How a two-helix binder meets a loop-built surface

The target is the CHAP domain-containing protein from Pseudomonadota, and the binder covers a patch built almost entirely from its loops. Proline, alanine and tyrosine give this patch a mostly greasy, uneven face, with lysines and histidines around it that can take charged or polar partners. Everything here, structures and outcomes alike, is a computer model's prediction; nothing has been measured.

Target sequence: MSSMPRRLRPSRRLLLSGIPATLLASLLVSTPGFAQSCCGPITPNGKRLLQRLDASGVDHLWLPYKPVEWETGELDPNPYAKPAATHCSAFVAAFGKQLGVYILRPPEHSPTLLANAQMRWLLTDGPSSGWRPLADAAAAQQSANLGNLVVAAYENPDPHKAGHIAFIRPGVPTAARLASEGPDVTQAGASNALSMPLKRAFSHHRGAWPDEIRYYEHPIAWPS
Starting binder sequence: SPPSPEAQARIADLRETLDEFRDHWEDQIAPFADEMPRGEFNRTAENYREAVDNTLRQIAELQ

Backbone model:
């Protein structure tokens, strides 16, 4: 009875032993499909910041082309209130104030071109008010994850045109996602968003991404 | 009769606001329409039109 046993030919199985060098080279390759997150985990204070950003109301307050009270983002009841194209700087100042963090705002500066003025103020007076510069987007992401208030700011080189400013959101992007699109931000602007990539948030300011955006952090006094 | 000096100053300020809106729309919104989600662009366009119309109405009432 000479029926061939199915797996009893050891010489066929020895052919698999002919690829040990290939298997060793394969062991040196990074595992595909798992991208490392940058910038550290979101801490408990980073989660608190994220909850406050999500509750900001920016998706329906500080609306573009509307006359708003800078501190609340609600429509100004004054029938002669002057509308503005965007309210990015007002939102940053108002949200900061709710967390006990000052950035230049009314009455110390009018709402006119306030984003440009905030960036200049961050360079000059910001340090005495507790703001510190950060080196790059990765440092900004890490700082937000620790629960610091972090702004990304762009001063328009034309002093008669608006700059832009947005809050860095706590998050865990891959390094590749961070490099291509930056951190996610919470902002008022031409498009108000609870969350959008920083690159998109600054895309309306030609030349801002990636090299003309500056990052600043300020501690927040979180309750114990 | 001509508007008061206060009304003339407000008209001038409102005209500067219109120029700011037009400049912002032309420089920072319209060129990027294809890069915005359509609903977001449409809402921004509606707000822009309303802001222009309201500003023109305020100027007309002061004249």

On the target, the patch includes Y65 and K66, the stretch P79 to T86, K161, A190 and S191, and H204 and H205. The starting binder reaches it with two helices and the loop between them. Its first helix lies over Y65, the alanines and the histidines, while its second helix returns to Y65 and K66. Each candidate below is compared with the parent sequence, meaning the best design so far.

1. Q: Would you be able to tell me whether F32->M, in the binder's first helix, damages the interface between this binder and the target?
A: No, it likely benefits binding, by the model's prediction, and M32 joins the parent sequence. F32 rests on the target's H204, whereas M32 has no lasting contact of its own. Nearby, binder Q28 loses hydrogen bonds to H204 and H205, while H24 now packs on Y65 and A190. These contacts do not clearly explain the gain.

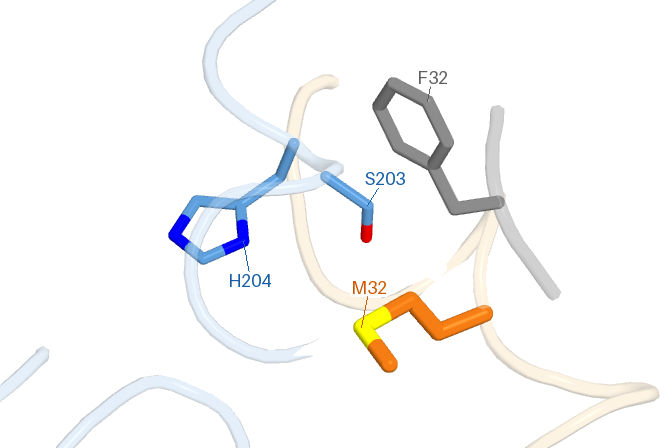
Close-up of F32->M near target residues S203 and H204, with the old side chain gray, the new one orange and the target blue. Throughout, dashed lines are the polar contacts of just the one model drawn; the discussion ignores those that don't recur across predictions.

2. Q: Is N47->D, in the second helix, likely to be harmful to binding?
A: Yes, likely harmful, the model predicts, so N47 stays. The side chain of N47 hydrogen-bonds to the backbone of the target's P64 and packs on K66. D47 gives up that hydrogen bond but gains a salt bridge with K66 and contact with Y65. On paper that looks like a fair trade, so the contacts alone do not account for the loss. A new salt bridge is no guarantee of a better design.

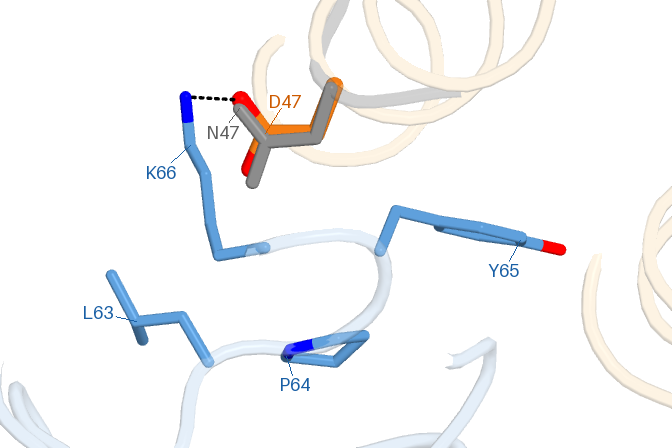
Close-up of N47->D with target residues L63, P64, Y65 and K66.

3. Q: Briefly: Q28->E/M36->S and binding?
A: The pair is predicted to impair it, and the parent sequence is unchanged. Q28, in the first helix, packs on the target's A190 and H204 and hydrogen-bonds to H204; E28 keeps only the packing on H204. M36, in the loop, grazes A190 and S191, while S36 just reaches S191. The lost hydrogen bond may contribute, but the two substitutions arrive together and cannot be judged separately.

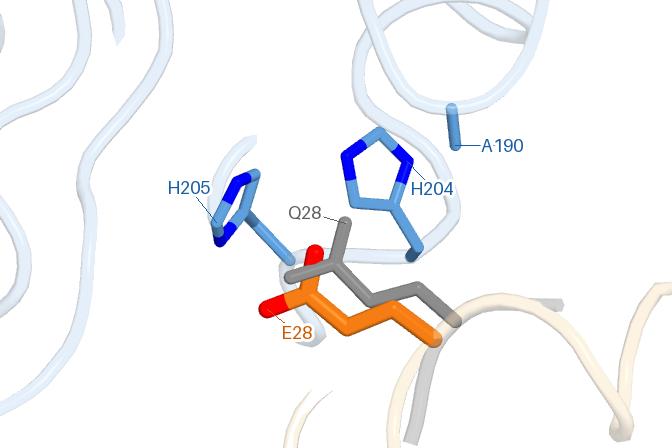
Close-up of Q28->E with target residues A190, H204 and H205.

4. Q: Does Y48->D/E61->K, both in the second helix, make the binder–target association less stable?
A: Yes, the association is predicted to become much less stable, and neither substitution is kept. In the parent, Y48 packs on the target's Y65 and E61 lightly touches Y80. The model cannot place either new side chain with confidence, so their contacts are unknown. A small, charged aspartate is probably a poor stand-in for an aromatic ring against Y65, though this candidate cannot divide the blame between the two positions.

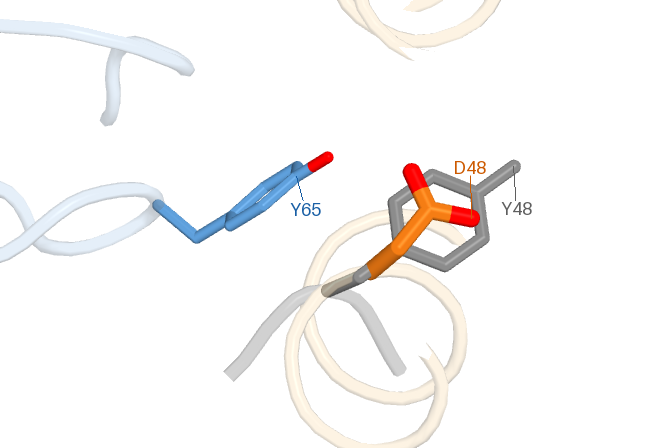
Close-up of Y48->D with target residue Y65.

5. Q: I am working through a panel of designs and would really appreciate your view: does R10->K/E61->D make the binder stick better to the target?
A: No, binding is predicted to stay roughly where it was, and the parent sequence stands. R10, early in the first helix, and E61, late in the second, each make only slight contact with the target's Y80. K10 loses that touch and D61 keeps it. Both swaps preserve charge, which may be why little changes, even though D13 of the binder loses its salt bridge with K82.

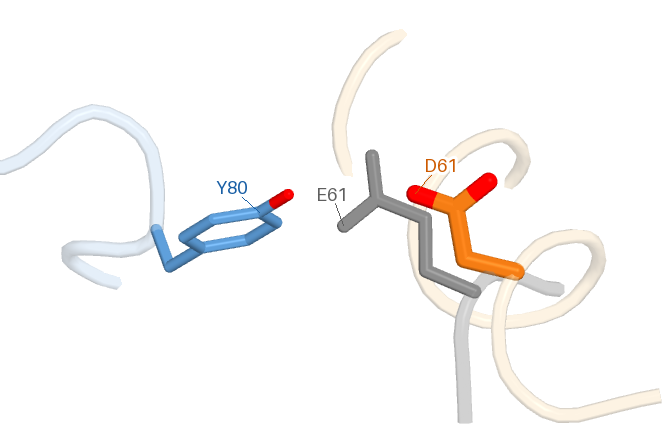
Close-up of E61->D with target residue Y80.

6. Q: Thinking about M36->Q, in the loop between the helices. Worth it?
A: Probably not; binding is predicted to fall, and M36 remains. M36 only skims the target's A190 and S191, but Q36 has no dependable contact at all, and H24 of the binder stops packing on Y65 and A190. Glutamine is more polar than methionine, so this spot beside an alanine may favor a greasier side chain.

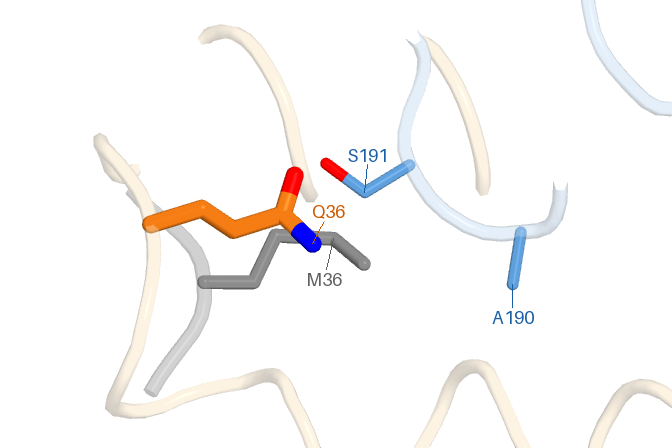
Close-up of M36->Q with target residues A190 and S191.

7. Q: Would you be able to tell me whether H24->V/I29->Q, both in the first helix, damages the interface between this binder and the target?
A: No, it likely benefits binding, the model predicts, and both substitutions enter the parent sequence. H24 packs on the target's Y65, A85, T86 and A190; V24 keeps only A85 and T86. I29 packs on A190, and Q29 still does, while adding contact with Y65 and hydrogen bonds to Y65 and to the backbone of A190. Isoleucine's side chain cannot form such bonds, so Q29 may supply the gain, but the pair is not tested apart.

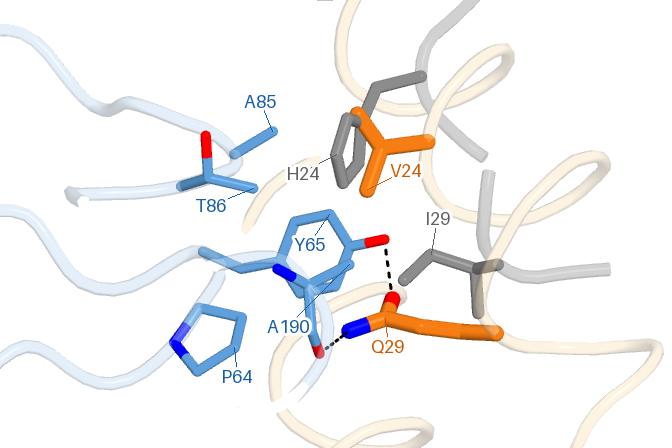
Close-up of H24->V and I29->Q with target residues P64, Y65, A85, T86 and A190.

8. Q: Is R22->H, in the first helix, likely to be harmful to binding?
A: No, likely neutral by prediction, so R22 stays. Neither arginine nor histidine makes a lasting contact with the target here, and no neighboring contact changes. With nothing at the interface to gain or lose, a flat result is unsurprising.

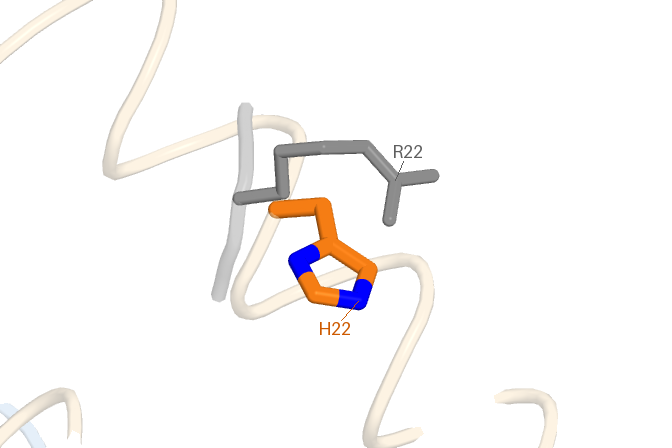
Close-up of R22->H, with no target residue close enough to be drawn.

9. Q: Briefly: V24->L and binding?
A: No effect is predicted, and V24 is retained. V24 packs on the target's A85 and T86. The larger L24 also reaches Y65 and A190, but elsewhere E20 lets go of A85, W25 of Y65 and Q29 of A190. The new contacts are probably offset by those lost.

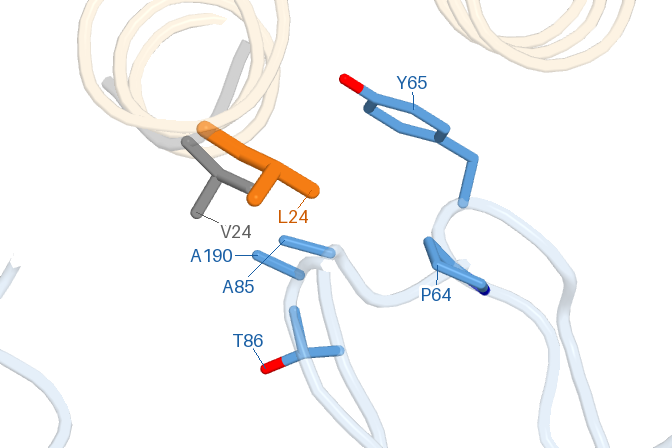
Close-up of V24->L with target residues P64, Y65, A85, T86 and A190.

10. Q: Does E16->T, in the first helix, make the binder–target association less stable?
A: No, stability is predicted to be about the same, and the parent keeps E16. Neither side chain holds a steady contact with the target, so removing the charge appears to cost nothing.

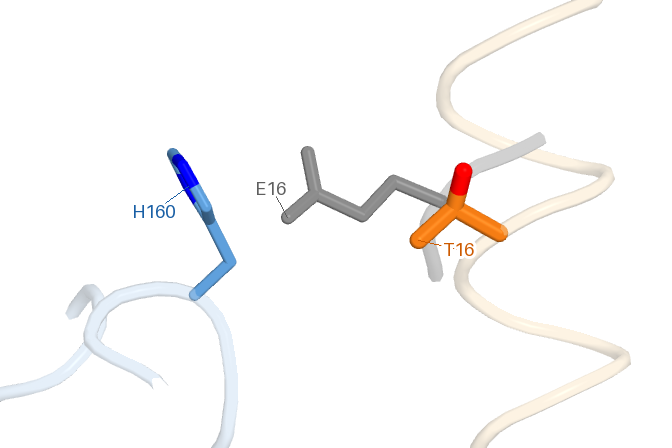
Close-up of E16->T with target residue H160.

11. Q: I am working through a panel of designs and would really appreciate your view: does E20->K, in the first helix, make the binder stick better to the target?
A: No, binding is expected to stay roughly where it was, and E20 is kept. E20 packs on the target's A85, while K20 makes only faint contact with A85 and H160. Even a reversed charge makes little difference, perhaps because neither version pairs with a charged partner.

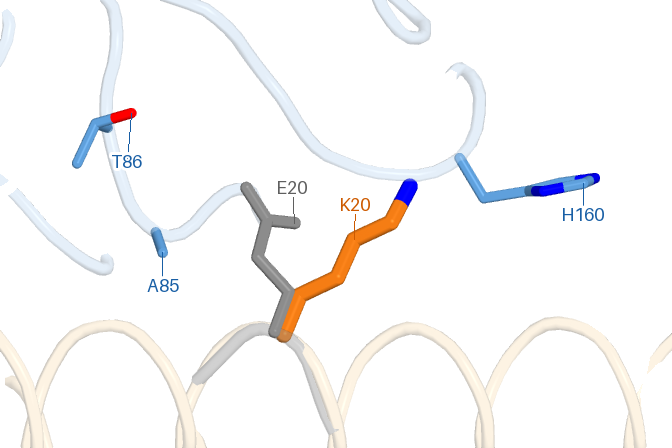
Close-up of E20->K with target residues A85, T86 and H160.

12. Q: Thinking about E16->A for the binder. Worth it?
A: Not for binding; no change is predicted, and E16 stays in the parent. Alanine, like glutamate and threonine before it, has no lasting contact with the target. Three quite different side chains give much the same result, which suggests a tolerant position.

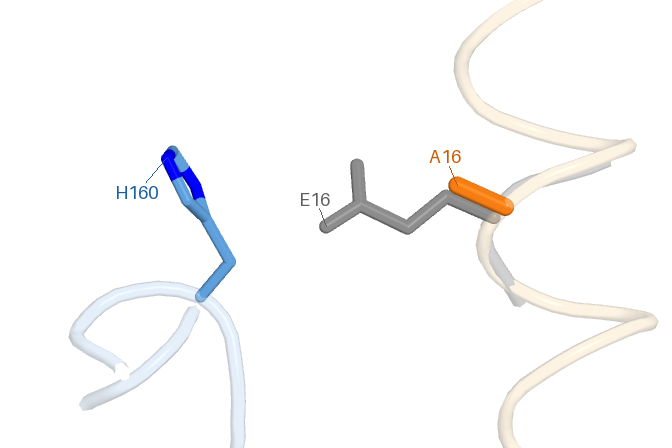
Close-up of E16->A with target residue H160.

13. Q: Would you be able to tell me whether Y48->T, in the second helix, damages the interface between this binder and the target?
A: Yes, binding likely suffers, and the predicted loss is large, so Y48 stays. T48 still packs on the target's Y65, as Y48 does, but W25 and Q29 of the binder lose their packing on Y65, and Q29 its hydrogen bond there too. Threonine is smaller and has no aromatic ring, so it probably fills this place poorly. Here Y48 changes alone, so the loss belongs to this position.

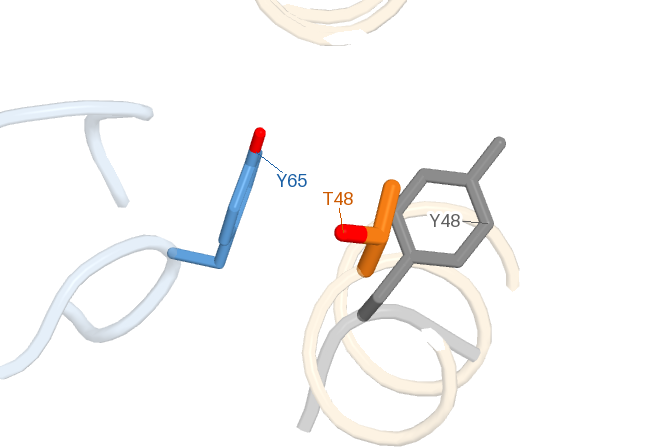
Close-up of Y48->T with target residue Y65.

14. Q: Is E46->R, in the second helix, likely to be harmful to binding?
A: No, likely beneficial, according to the model, and R46 joins the parent sequence. Neither glutamate nor arginine has a steady contact with the target. Elsewhere, F21's backbone gains a hydrogen bond to Y65 and E40 gains one to S191, while W25 loses its packing on Y65. Any benefit must be indirect, and the contacts do not show how it arises.

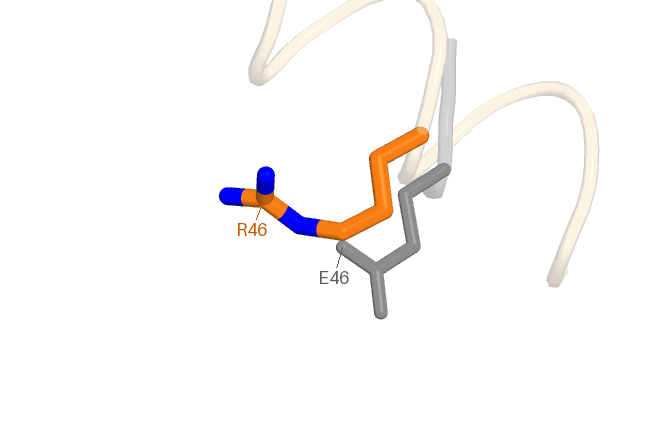
Close-up of E46->R, with no target residue close enough to be drawn.

15. Q: Briefly: E20->S/R43->D and binding?
A: The pair is predicted to impair it, and the parent sequence is unchanged. In the first helix, E20 packs on the target's A85, which S20 scarcely reaches. In the second, R43 packs on L63, and the shorter, oppositely charged D43 does not. D27 gains a salt bridge with K161, yet the hydrogen bonds from F21's backbone to Y65 and from E40 to S191 disappear. Lost cover over L63 may matter, but the substitutions are not separated.

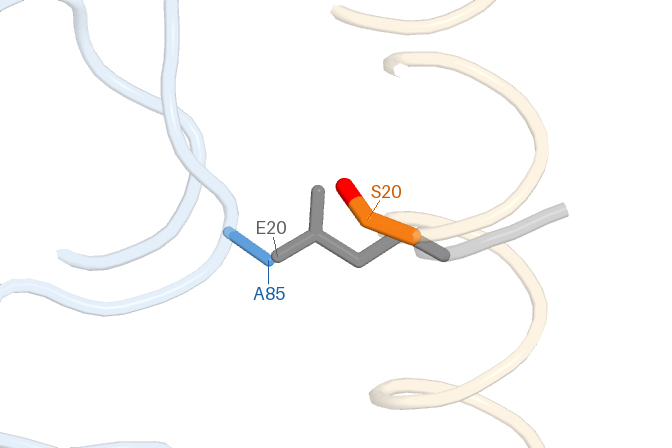
Close-up of E20->S with target residue A85.

16. Q: Does F21->L/D23->S, both in the first helix, make the binder–target association less stable?
A: No, the association is predicted to become more stable, and both substitutions are carried forward. F21 packs on the target's Y65, P83, A84 and A85, and its backbone hydrogen-bonds to Y65; L21 keeps only the packing on Y65 and A85. D23 has no steady contact, whereas S23 packs on K161. D27 also gains a salt bridge with K161, which may help, but the credit cannot be divided.

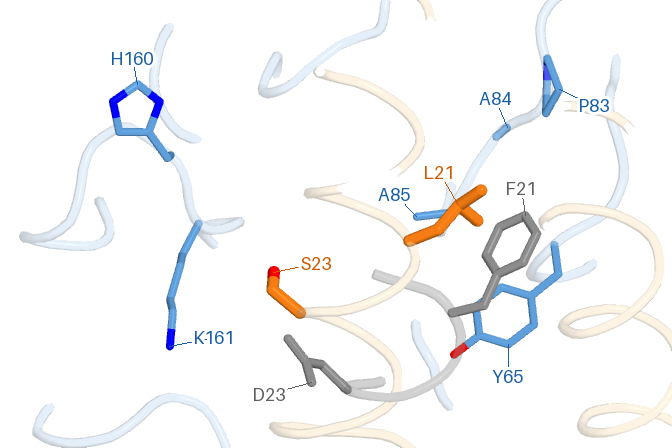
Close-up of F21->L and D23->S with target residues Y65, P83, A84, A85, H160 and K161.

This last candidate is the best overall. It carries F32->M, H24->V/I29->Q, E46->R and F21->L/D23->S, and is predicted to bind far better than the starting design.

Best binder sequence: SPPSPEAQARIADLRETLDELRSVWEDQQAPMADEMPRGEFNRTARNYREAVDNTLRQIAELQ

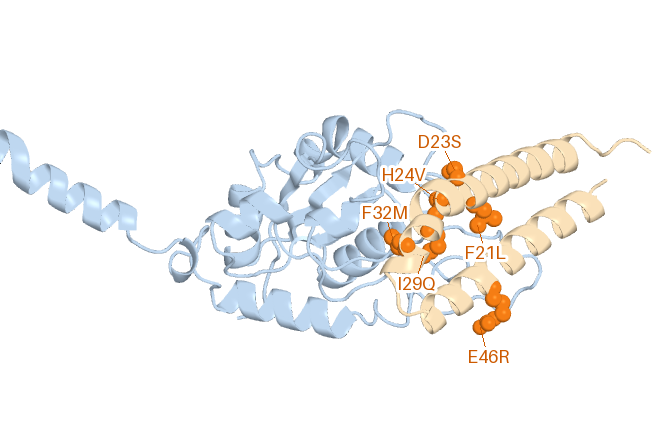
The whole final complex, with the target pale blue, the binder pale orange and the side chains that differ from the start shown as orange spheres.

What does this target want from a binder? The predictions favor a broad hold on Y65, and the clearest requirement is at 48: keep the tyrosine, since threonine alone costs a great deal and aspartate, in a pair, fares just as badly. Around it, L21, V24, W25, T44 and A51 also pack on Y65. At 24, valine and leucine look interchangeable. Glutamine at 29 is a promising choice because it can both pack and hydrogen-bond, though its benefit is not proven apart from V24.

Near A190, S191 and H204, methionine suits 32, and 36 seems to prefer methionine to glutamine, with serine also doubtful. Around the edge, acids meet the target's lysines: D13 with K82, D27 with K161 and E50 with K66. These acids are sensible to keep, though none is tested directly. An extra acid at 47 is best avoided, despite the salt bridge it forms. Positions 16 and 22 tolerate change and are free for other purposes, and 20 accepts lysine. Arginine at 46 is favored for reasons the contacts do not reveal. The broader lesson is to judge a substitution by the whole interface, because adding a contact does not always improve the predicted binding, and losing one does not always weaken it.